Engineer: The target is the bacterial ribonuclease VapC: MIVVDTKILAYLLLPTPRTDEAESLYRRDPHWCAPQLWRSEFRNVLLTCLRKELLDLNAALRIQDRAEQLLAGREFSVRSTRVLPLAATSGCSAYDCEFVAVAEALQVPLFTADKRVLKAFPRIARALNADPEAPPGDATTH

The starting design is a 74-residue minibinder: SLARAFREGGIDGVERVIRENEESSSDPELRRIGRLRNRSGRELLRAMRRARSPEEAEEIFRAFLEVIAGAFNQ

Predicted complex (target, then binder):
């Protein structure tokens, strides 16, 4: 089980330069988790694509539905009493810290492309191409 | 990658990558996802092929990539 940020879902479900990395991650661990917020973030991505005429409405609806099926049964509420301290002490947004809070609660890694999150949470966050079964990345300090 | 494919072969380079990714996985869920993704890629190709110049086609492609990058960059 791993937590993925919404950008990784977009890499898997849209034709992007990083789609192959997202597929490799899915093959290594197909049990993706996220905070409920992911739905709103992903809808906003698809709406931006619609408004720029890069997708039609039916395509956007199918893509959102597929993403919701992929995460079905692995979507989590978060506690403000965890999100706010994580955000306040790290300088990351409350939105990003929802993903961190889910990963912390489940004791699993968060996979993200966000360098600020990777820097702020080196024991929890891992880069997209990191091994999901590897130990947290700060076992050796440089 | 898609960006490299466009840089090296233009619209035809993008089409090649999309076609090669179609139904390439043995995993049934990844195949289902891949078919849906390739439908979106064909819509992008359609928009690029309707462009009135190579410059307009490049602008459409960059707008698509910027949407993906920009939606998650704050």
């Amino acid at each position: 089980m791993i937590v993925v940020d919404t950008k990784i879902l977009a890499y898997l479900l849209l034709p992007t330069p990083r789609t192959d990395e997202a597929e490799s991650l899915y093959r290594r661990d197909p049990h993706w988790c996220a905070p409920q917020l992911w739905r709103s973030e992903f809808r906003n991505v698809l709406l931006t694509c619609l408004r720029k005429e890069l997708l039609d409405l039916n395509a956007a609806l199918r893509i959102q539905d597929r993403a919701e099926q992929l995460l079905a049964g692995r979507e989590f509420s978060v506690r403000s009493t965890r999100v706010l301290p994580l955000a306040a002490t790290s300088g990351c947004s409350a939105y990003d810290c929802e993903f961190v809070a889910v990963a912390e609660a489940l004791q699993v890694p968060l996979f993200t492309a966000d360098k600020r999150v990777l820097k702020a949470f080196p024991r929890i966050a891992r880069a997209l191409n990191a091994d999901p079964e590897a130990p947290p990345g700060d076992a050796t300090t440089h | 990658s898609l960006a490299r494919a466009f840089r090296e072969g233009g619209i035809d380079g993008v089409e090649r990558v999309i076609r090669e990714n179609e139904e390439s996985s043995s995993d049934p869920e990844l195949r289902r996802i891949g078919r849906l993704r390739n439908r979106s890629g064909r819509e992008l190709l359609r928009a690029m092929r309707r462009a009135r110049s190579p410059e307009e086609a490049e602008e459409i492609f960059r707008a698509f990539l910027e949407v993906i990058a920009g939606a998650f960059n704050q």

Where do they meet?

Analyst: Mostly along the binder's third and fourth helices. Helix 3 lies against target residues Leu12 to Pro15, Glu23, Tyr26, Arg62, Ile63 and Arg66. Helix 4 covers a neighboring target surface that includes Lys7, Tyr11, Val45, Thr48, Lys52 and Leu54. All structures and outcomes here are computed predictions, not measurements.

Engineer: What does N73T, in helix 4, do in the first trial?

Analyst: It makes no appreciable predicted difference, so the starting design remains the reference, the best so far. Binder Asn73 has no stable partner, and threonine only grazes target Lys7.

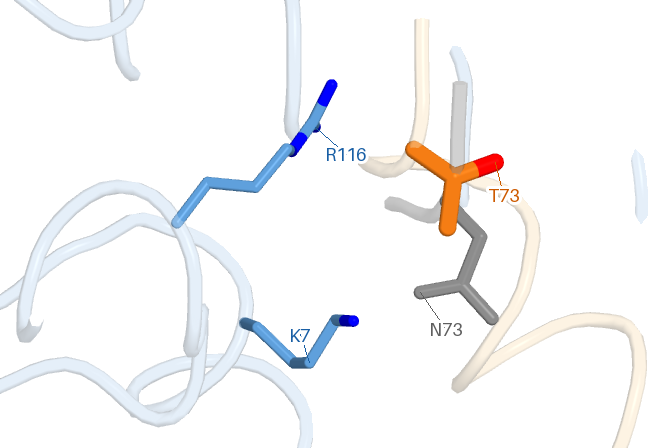
N73T beside target Lys7 and Arg116, with the old side chain gray, the new one orange and target residues blue. Dashes in these pictures mark polar contacts in a single prediction; only those that persist from model to model count as bonds in the text.

Engineer: And the charge reversal R39D, in helix 3?

Analyst: The prediction stays level. Binder Arg39 sits near the similarly charged target Arg62. Aspartate removes that pairing but hardly reaches Arg62, and no salt bridge forms.

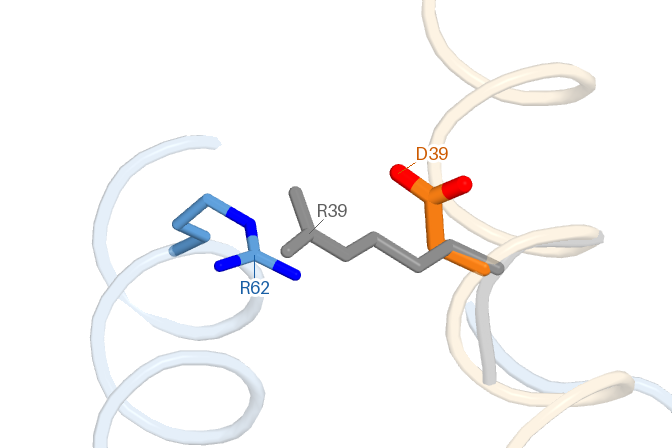
R39D with target Arg62.

Engineer: How does S40I, next door, fare?

Analyst: It ties with the reference and is not kept. Binder Ser40 skims target Pro15, Leu55 and Ile63, while isoleucine packs against them. However, binder Glu29 loses its salt bridge to target Arg66, which may offset the added packing.

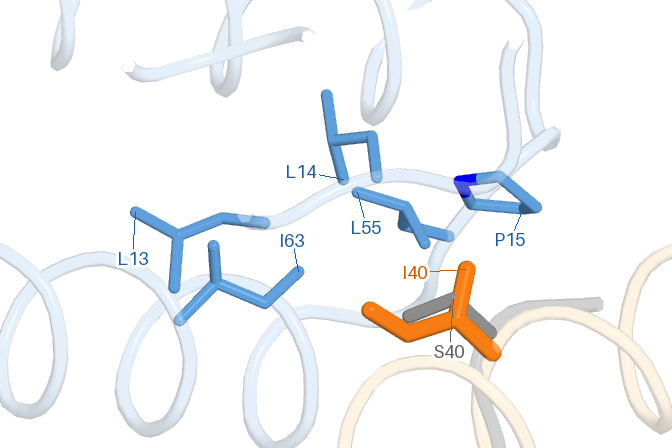
S40I among target Leu13, Leu14, Pro15, Leu55 and Ile63.

Engineer: What about R39Y?

Analyst: Neither a gain nor a loss is predicted. Tyrosine removes the positive charge near target Arg62 and rests on target Ala59, apparently to little effect.

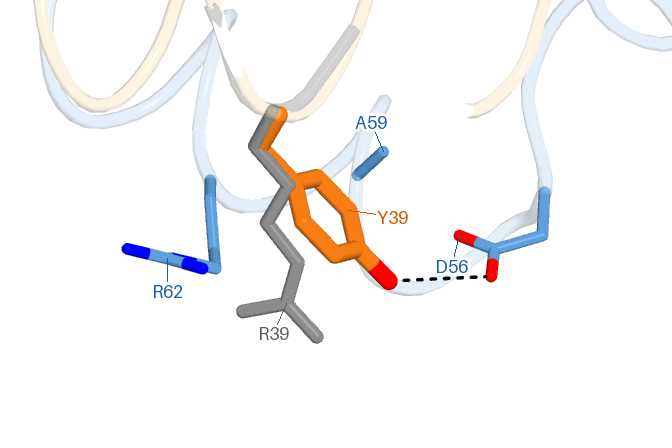
R39Y near target Asp56, Ala59 and Arg62.

Engineer: What happens with F72Y, in helix 4?

Analyst: The predicted result is about the same. Binder Phe72 contacts target Thr6, Lys7, Ala10 and Val45, whereas tyrosine keeps only Lys7. The contacts don't explain why that reduction is tolerated.

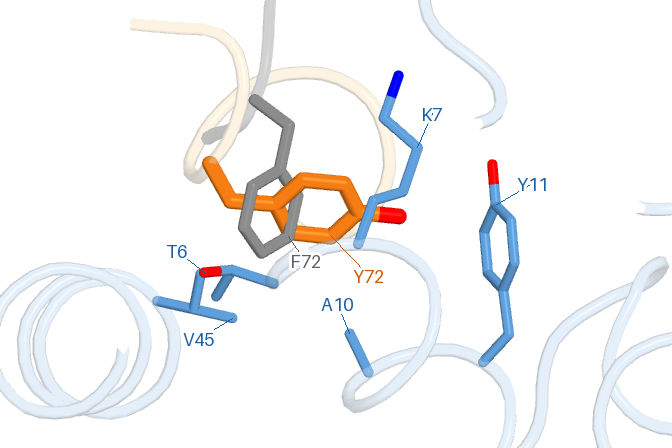
F72Y with target Thr6, Lys7, Ala10, Tyr11 and Val45.

Engineer: And R32Q, in helix 3?

Analyst: That mutation is predicted to be neutral. Binder Arg32 leans on target Arg66 despite their shared charge. Glutamine gives up the like charge and most of the contact, and those effects may cancel.

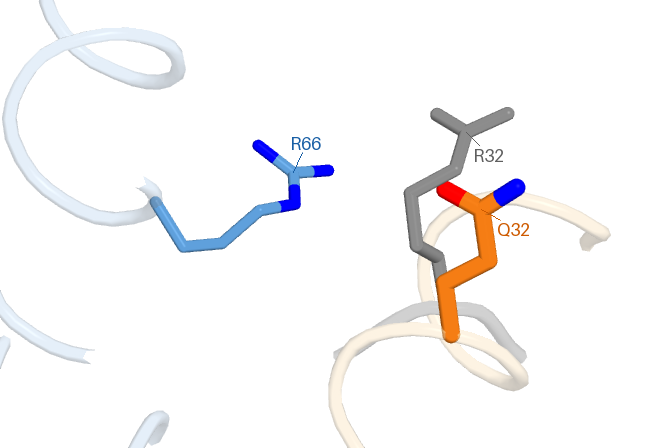
R32Q beside target Arg66.

Engineer: What does G41P do in the same helix?

Analyst: It comes out even. Proline presses on target Pro15, which glycine only brushes, and the binder shifts position. Binder Ser40 gains packing and a hydrogen bond with target Leu54, while binder Phe64 and Leu65 leave target Pro15 and Pro17, respectively. It looks like an exchange of contacts.

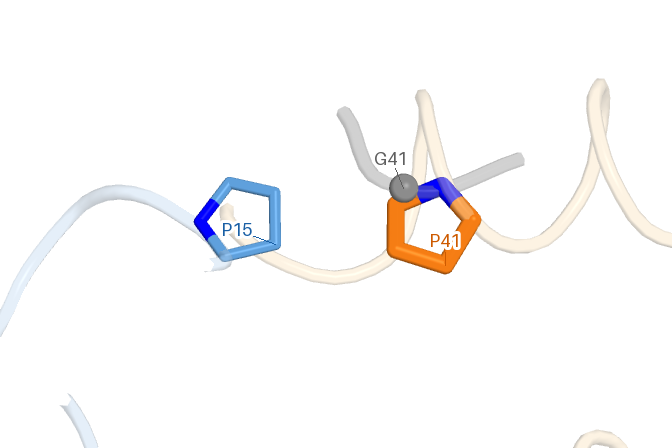
G41P with target Pro15.

Engineer: How about L36I, also in helix 3?

Analyst: No real change is predicted, so the starting design is still the reference. Binder Leu36 lies against target Arg62, Ile63 and Arg66, and isoleucine retains only Ile63. New contacts may compensate: binder Glu43 meets target Leu55, and the backbone of binder Ala69 hydrogen-bonds to target Lys7.

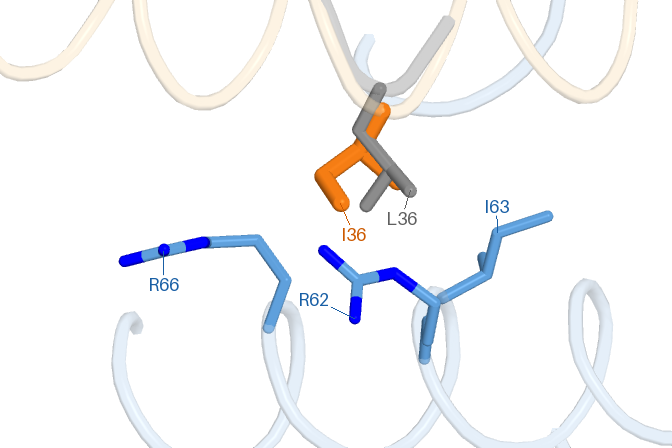
L36I among target Arg62, Ile63 and Arg66.

Engineer: What comes of F72L?

Analyst: A predicted gain, and this becomes the reference. Leucine keeps target Lys7, Ala10 and Val45, trades Thr6 for Tyr11, and hydrogen-bonds to Lys7 through its backbone. Binder Ile68 also reaches target Leu54, and binder Gln74 bonds to the backbone of target Asn44, though binder Val67 loses target Thr48 and Cys49. Leucine may let this end of the helix settle better than either aromatic ring does.

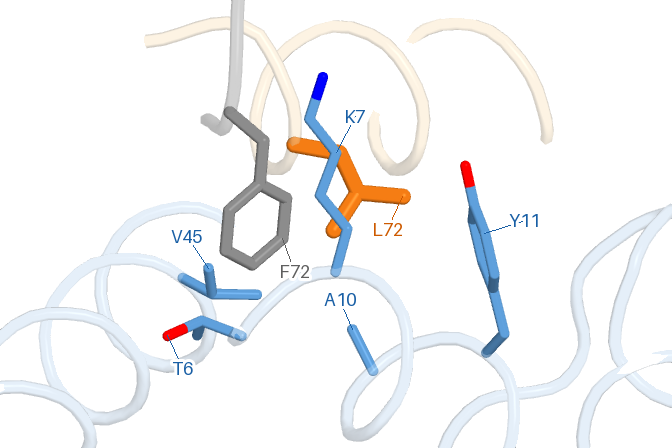
F72L with target Thr6, Lys7, Ala10, Tyr11 and Val45.

Engineer: On that reference, what does R37Y do in helix 3?

Analyst: It causes a large predicted loss. Binder Arg37 hydrogen-bonds to the backbone of target Leu12, lies along Leu13, Leu14, Pro15 and Thr19, and forms a salt bridge with Glu23. With tyrosine, the binder cannot be placed reliably, so its contacts are unknown. A rigid, uncharged ring probably cannot replace arginine's combination of reach, charge and hydrogen bonding.

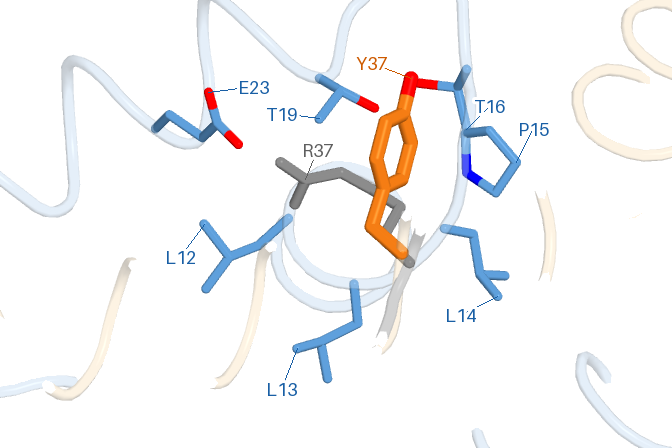
R37Y with target Leu12 through Thr16, Thr19 and Glu23.

Engineer: And S24W, in a binder loop?

Analyst: The mutation gives a predicted loss. Serine lightly touches target Arg27, while tryptophan finds no lasting partner. Binder Gln74 also loses its bond to the backbone of target Asn44, but these changes don't clearly account for the result.

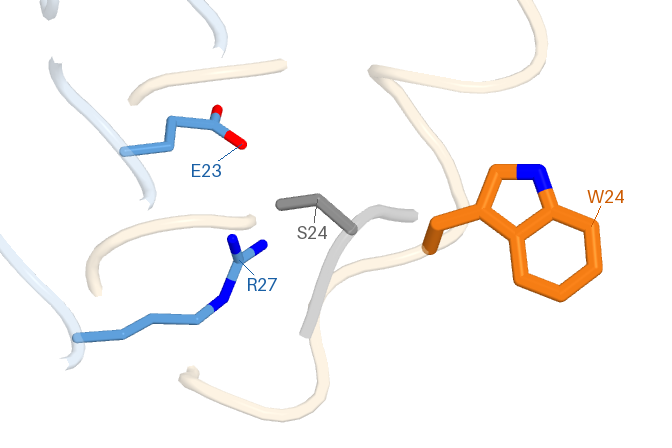
S24W near target Glu23 and Arg27.

Engineer: How does V67E, in helix 4, compare?

Analyst: A loss is predicted. Glutamate contacts target Lys52 and Leu54 as valine does, but makes no salt bridge with the lysine. Binder Ala71 leaves target Val45, binder Leu72 loses its bond to target Lys7, and binder Ser40 replaces Arg37 against target Pro15. A charge beside the nonpolar Leu54 may unsettle the helix's fit.

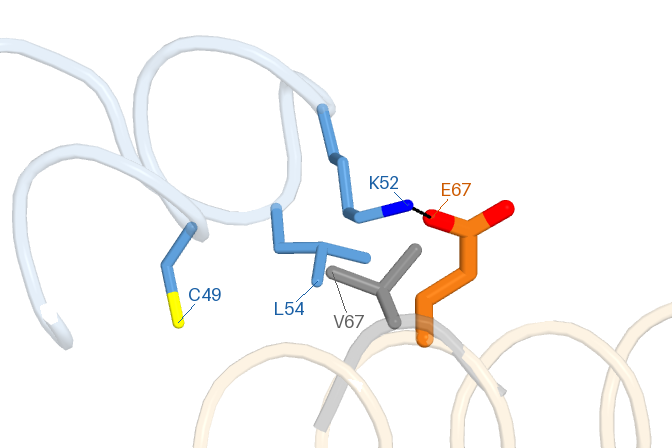
V67E among target Cys49, Lys52 and Leu54.

Engineer: What about R37K?

Analyst: It is a predicted loss, though milder than with tyrosine. Lysine preserves the bonds to target Leu12 and Glu23 but drops the contact with Pro15. Elsewhere, binder Ser1 gains a bond to target Asp20, and binder Gln74 loses its bond to the target Asn44 backbone. Charge alone seems insufficient, and arginine's broad, flat tip may fit better.

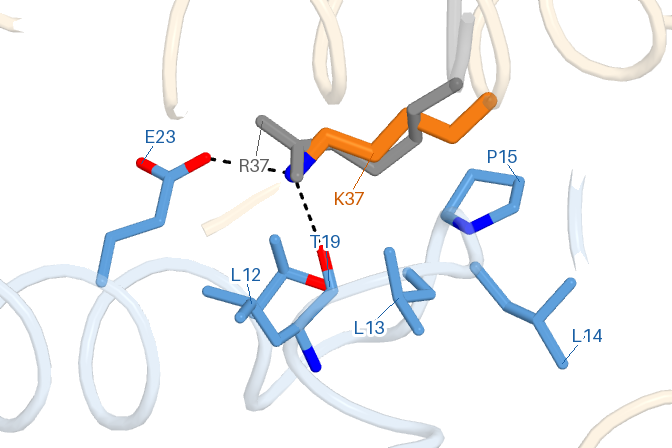
R37K with target Leu12 through Pro15, Thr19 and Glu23.

Engineer: What does Q74E do at the binder's C-terminus?

Analyst: It leaves the prediction essentially unchanged. Glutamine hydrogen-bonds to target Asn44 and Thr48, whereas glutamate holds no consistent contact, and binder Asn73 loses a bond to target Lys7. These terminal hydrogen bonds appear to contribute little.

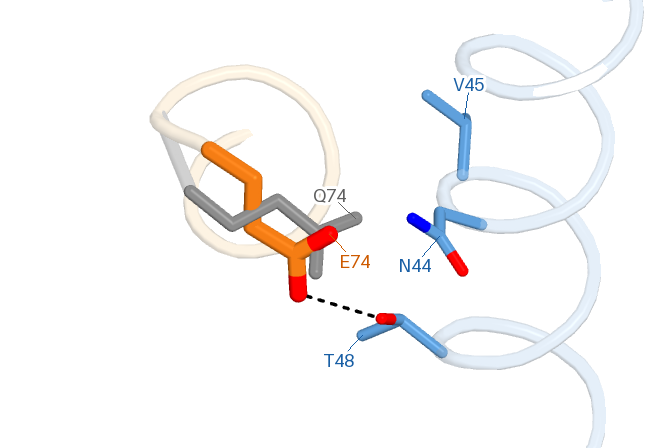
Q74E near target Asn44, Val45 and Thr48.

Engineer: And R39Q?

Analyst: A predicted tie, leaving the F72L design as the reference. Glutamine replaces the like-charge pairing with a hydrogen bond to target Arg62, while binder Gln74 releases the backbone of target Asn44. Taken with aspartate and tyrosine, this suggests a tolerant position.

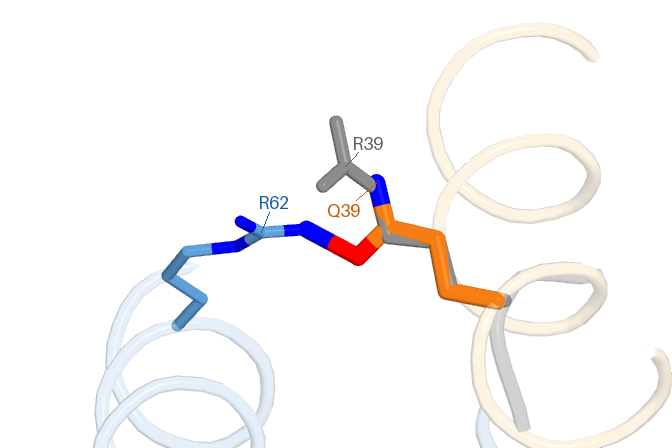
R39Q beside target Arg62.

Engineer: How does G70E fare in helix 4?

Analyst: It brings a predicted gain and joins F72L in the reference. Glycine has no regular partner, but glutamate rests on target Thr48 and forms a salt bridge with Lys52. The bond from binder Gln74 to the target Asn44 backbone goes here too. The contrast with V67E suggests that an acid near Lys52 helps when it is placed to pair with it.

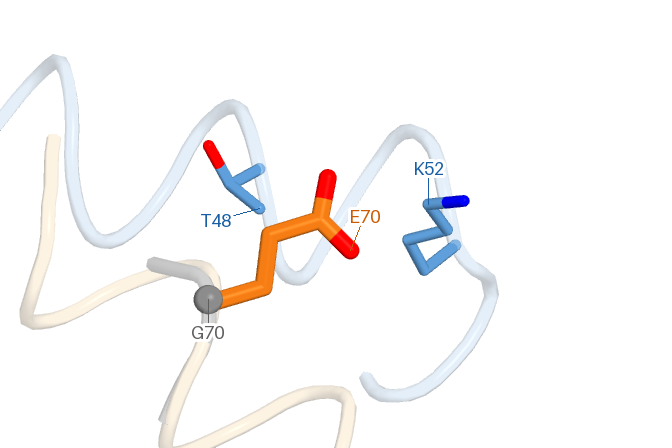
G70E with target Thr48 and Lys52.

Engineer: What happens with S40V, in helix 3?

Analyst: The prediction is a gain, and the mutation is carried forward. Serine's glancing contacts with target Pro15 and Leu55 become packing, which plausibly suits these nonpolar side chains. Isoleucine also packs there without a gain, so valine's smaller size may matter, but the two trials use different references.

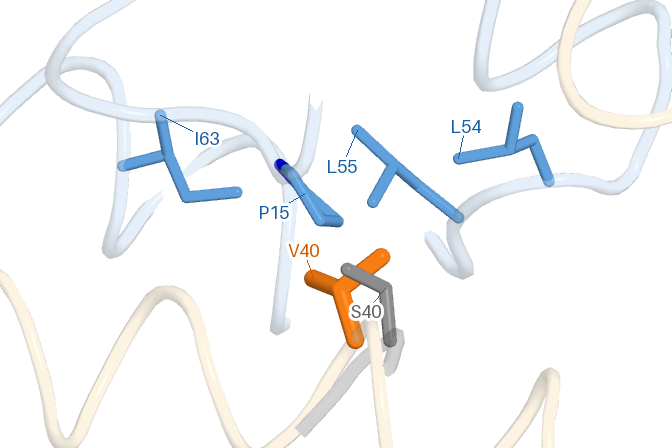
S40V among target Pro15, Leu54, Leu55 and Ile63.

Engineer: And G41L?

Analyst: This yields a predicted gain and is kept. Leucine sits against target Pro15, which glycine scarcely reaches. Proline makes that contact too, without benefit on the starting design, so leucine's advantage may lie in adding packing while also favoring a regular helix.

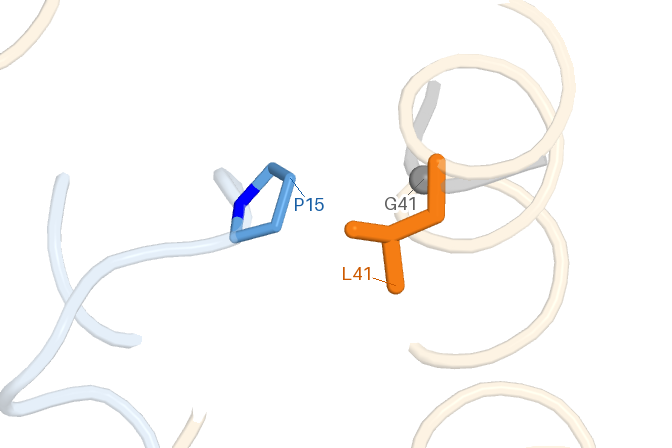
G41L beside target Pro15.

Engineer: Which design is best overall?

Analyst: S40V/G41L/G70E/F72L, a large predicted gain over the start: SLARAFREGGIDGVERVIRENEESSSDPELRRIGRLRNRVLRELLRAMRRARSPEEAEEIFRAFLEVIAEALNQ

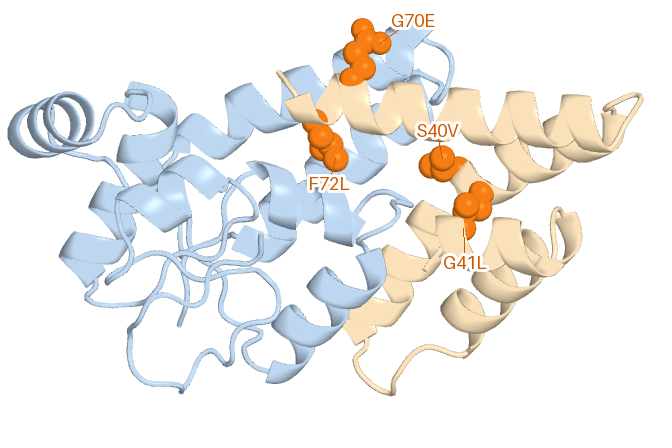
The final complex, with the target pale blue, the binder pale orange and the side chains of S40V/G41L/G70E/F72L as orange spheres.

Engineer: So what does this target want from a binder?

Analyst: On helix 3, the predictions favor arginine at binder position 37, linking the target's Leu12 backbone and Glu23. They also favor nonpolar side chains nearby: valine at 40 against target Pro15 and Leu55, and leucine at 41 against Pro15. On helix 4, they favor valine at 67 beside target Leu54, glutamate at 70 paired with target Lys52, and leucine over an aromatic ring at 72, among target Lys7, Tyr11 and Val45.

Binder Glu29, Leu30, Ile33, Phe64 and Ile68 also line the modelled interface, though no trial varies them. Binder positions 32, 36, 39, 73 and 74 accept the mutations tried without benefit. The predictions argue against tryptophan at 24, an acid at 67 and, above all, replacing Arg37, where even lysine falls short.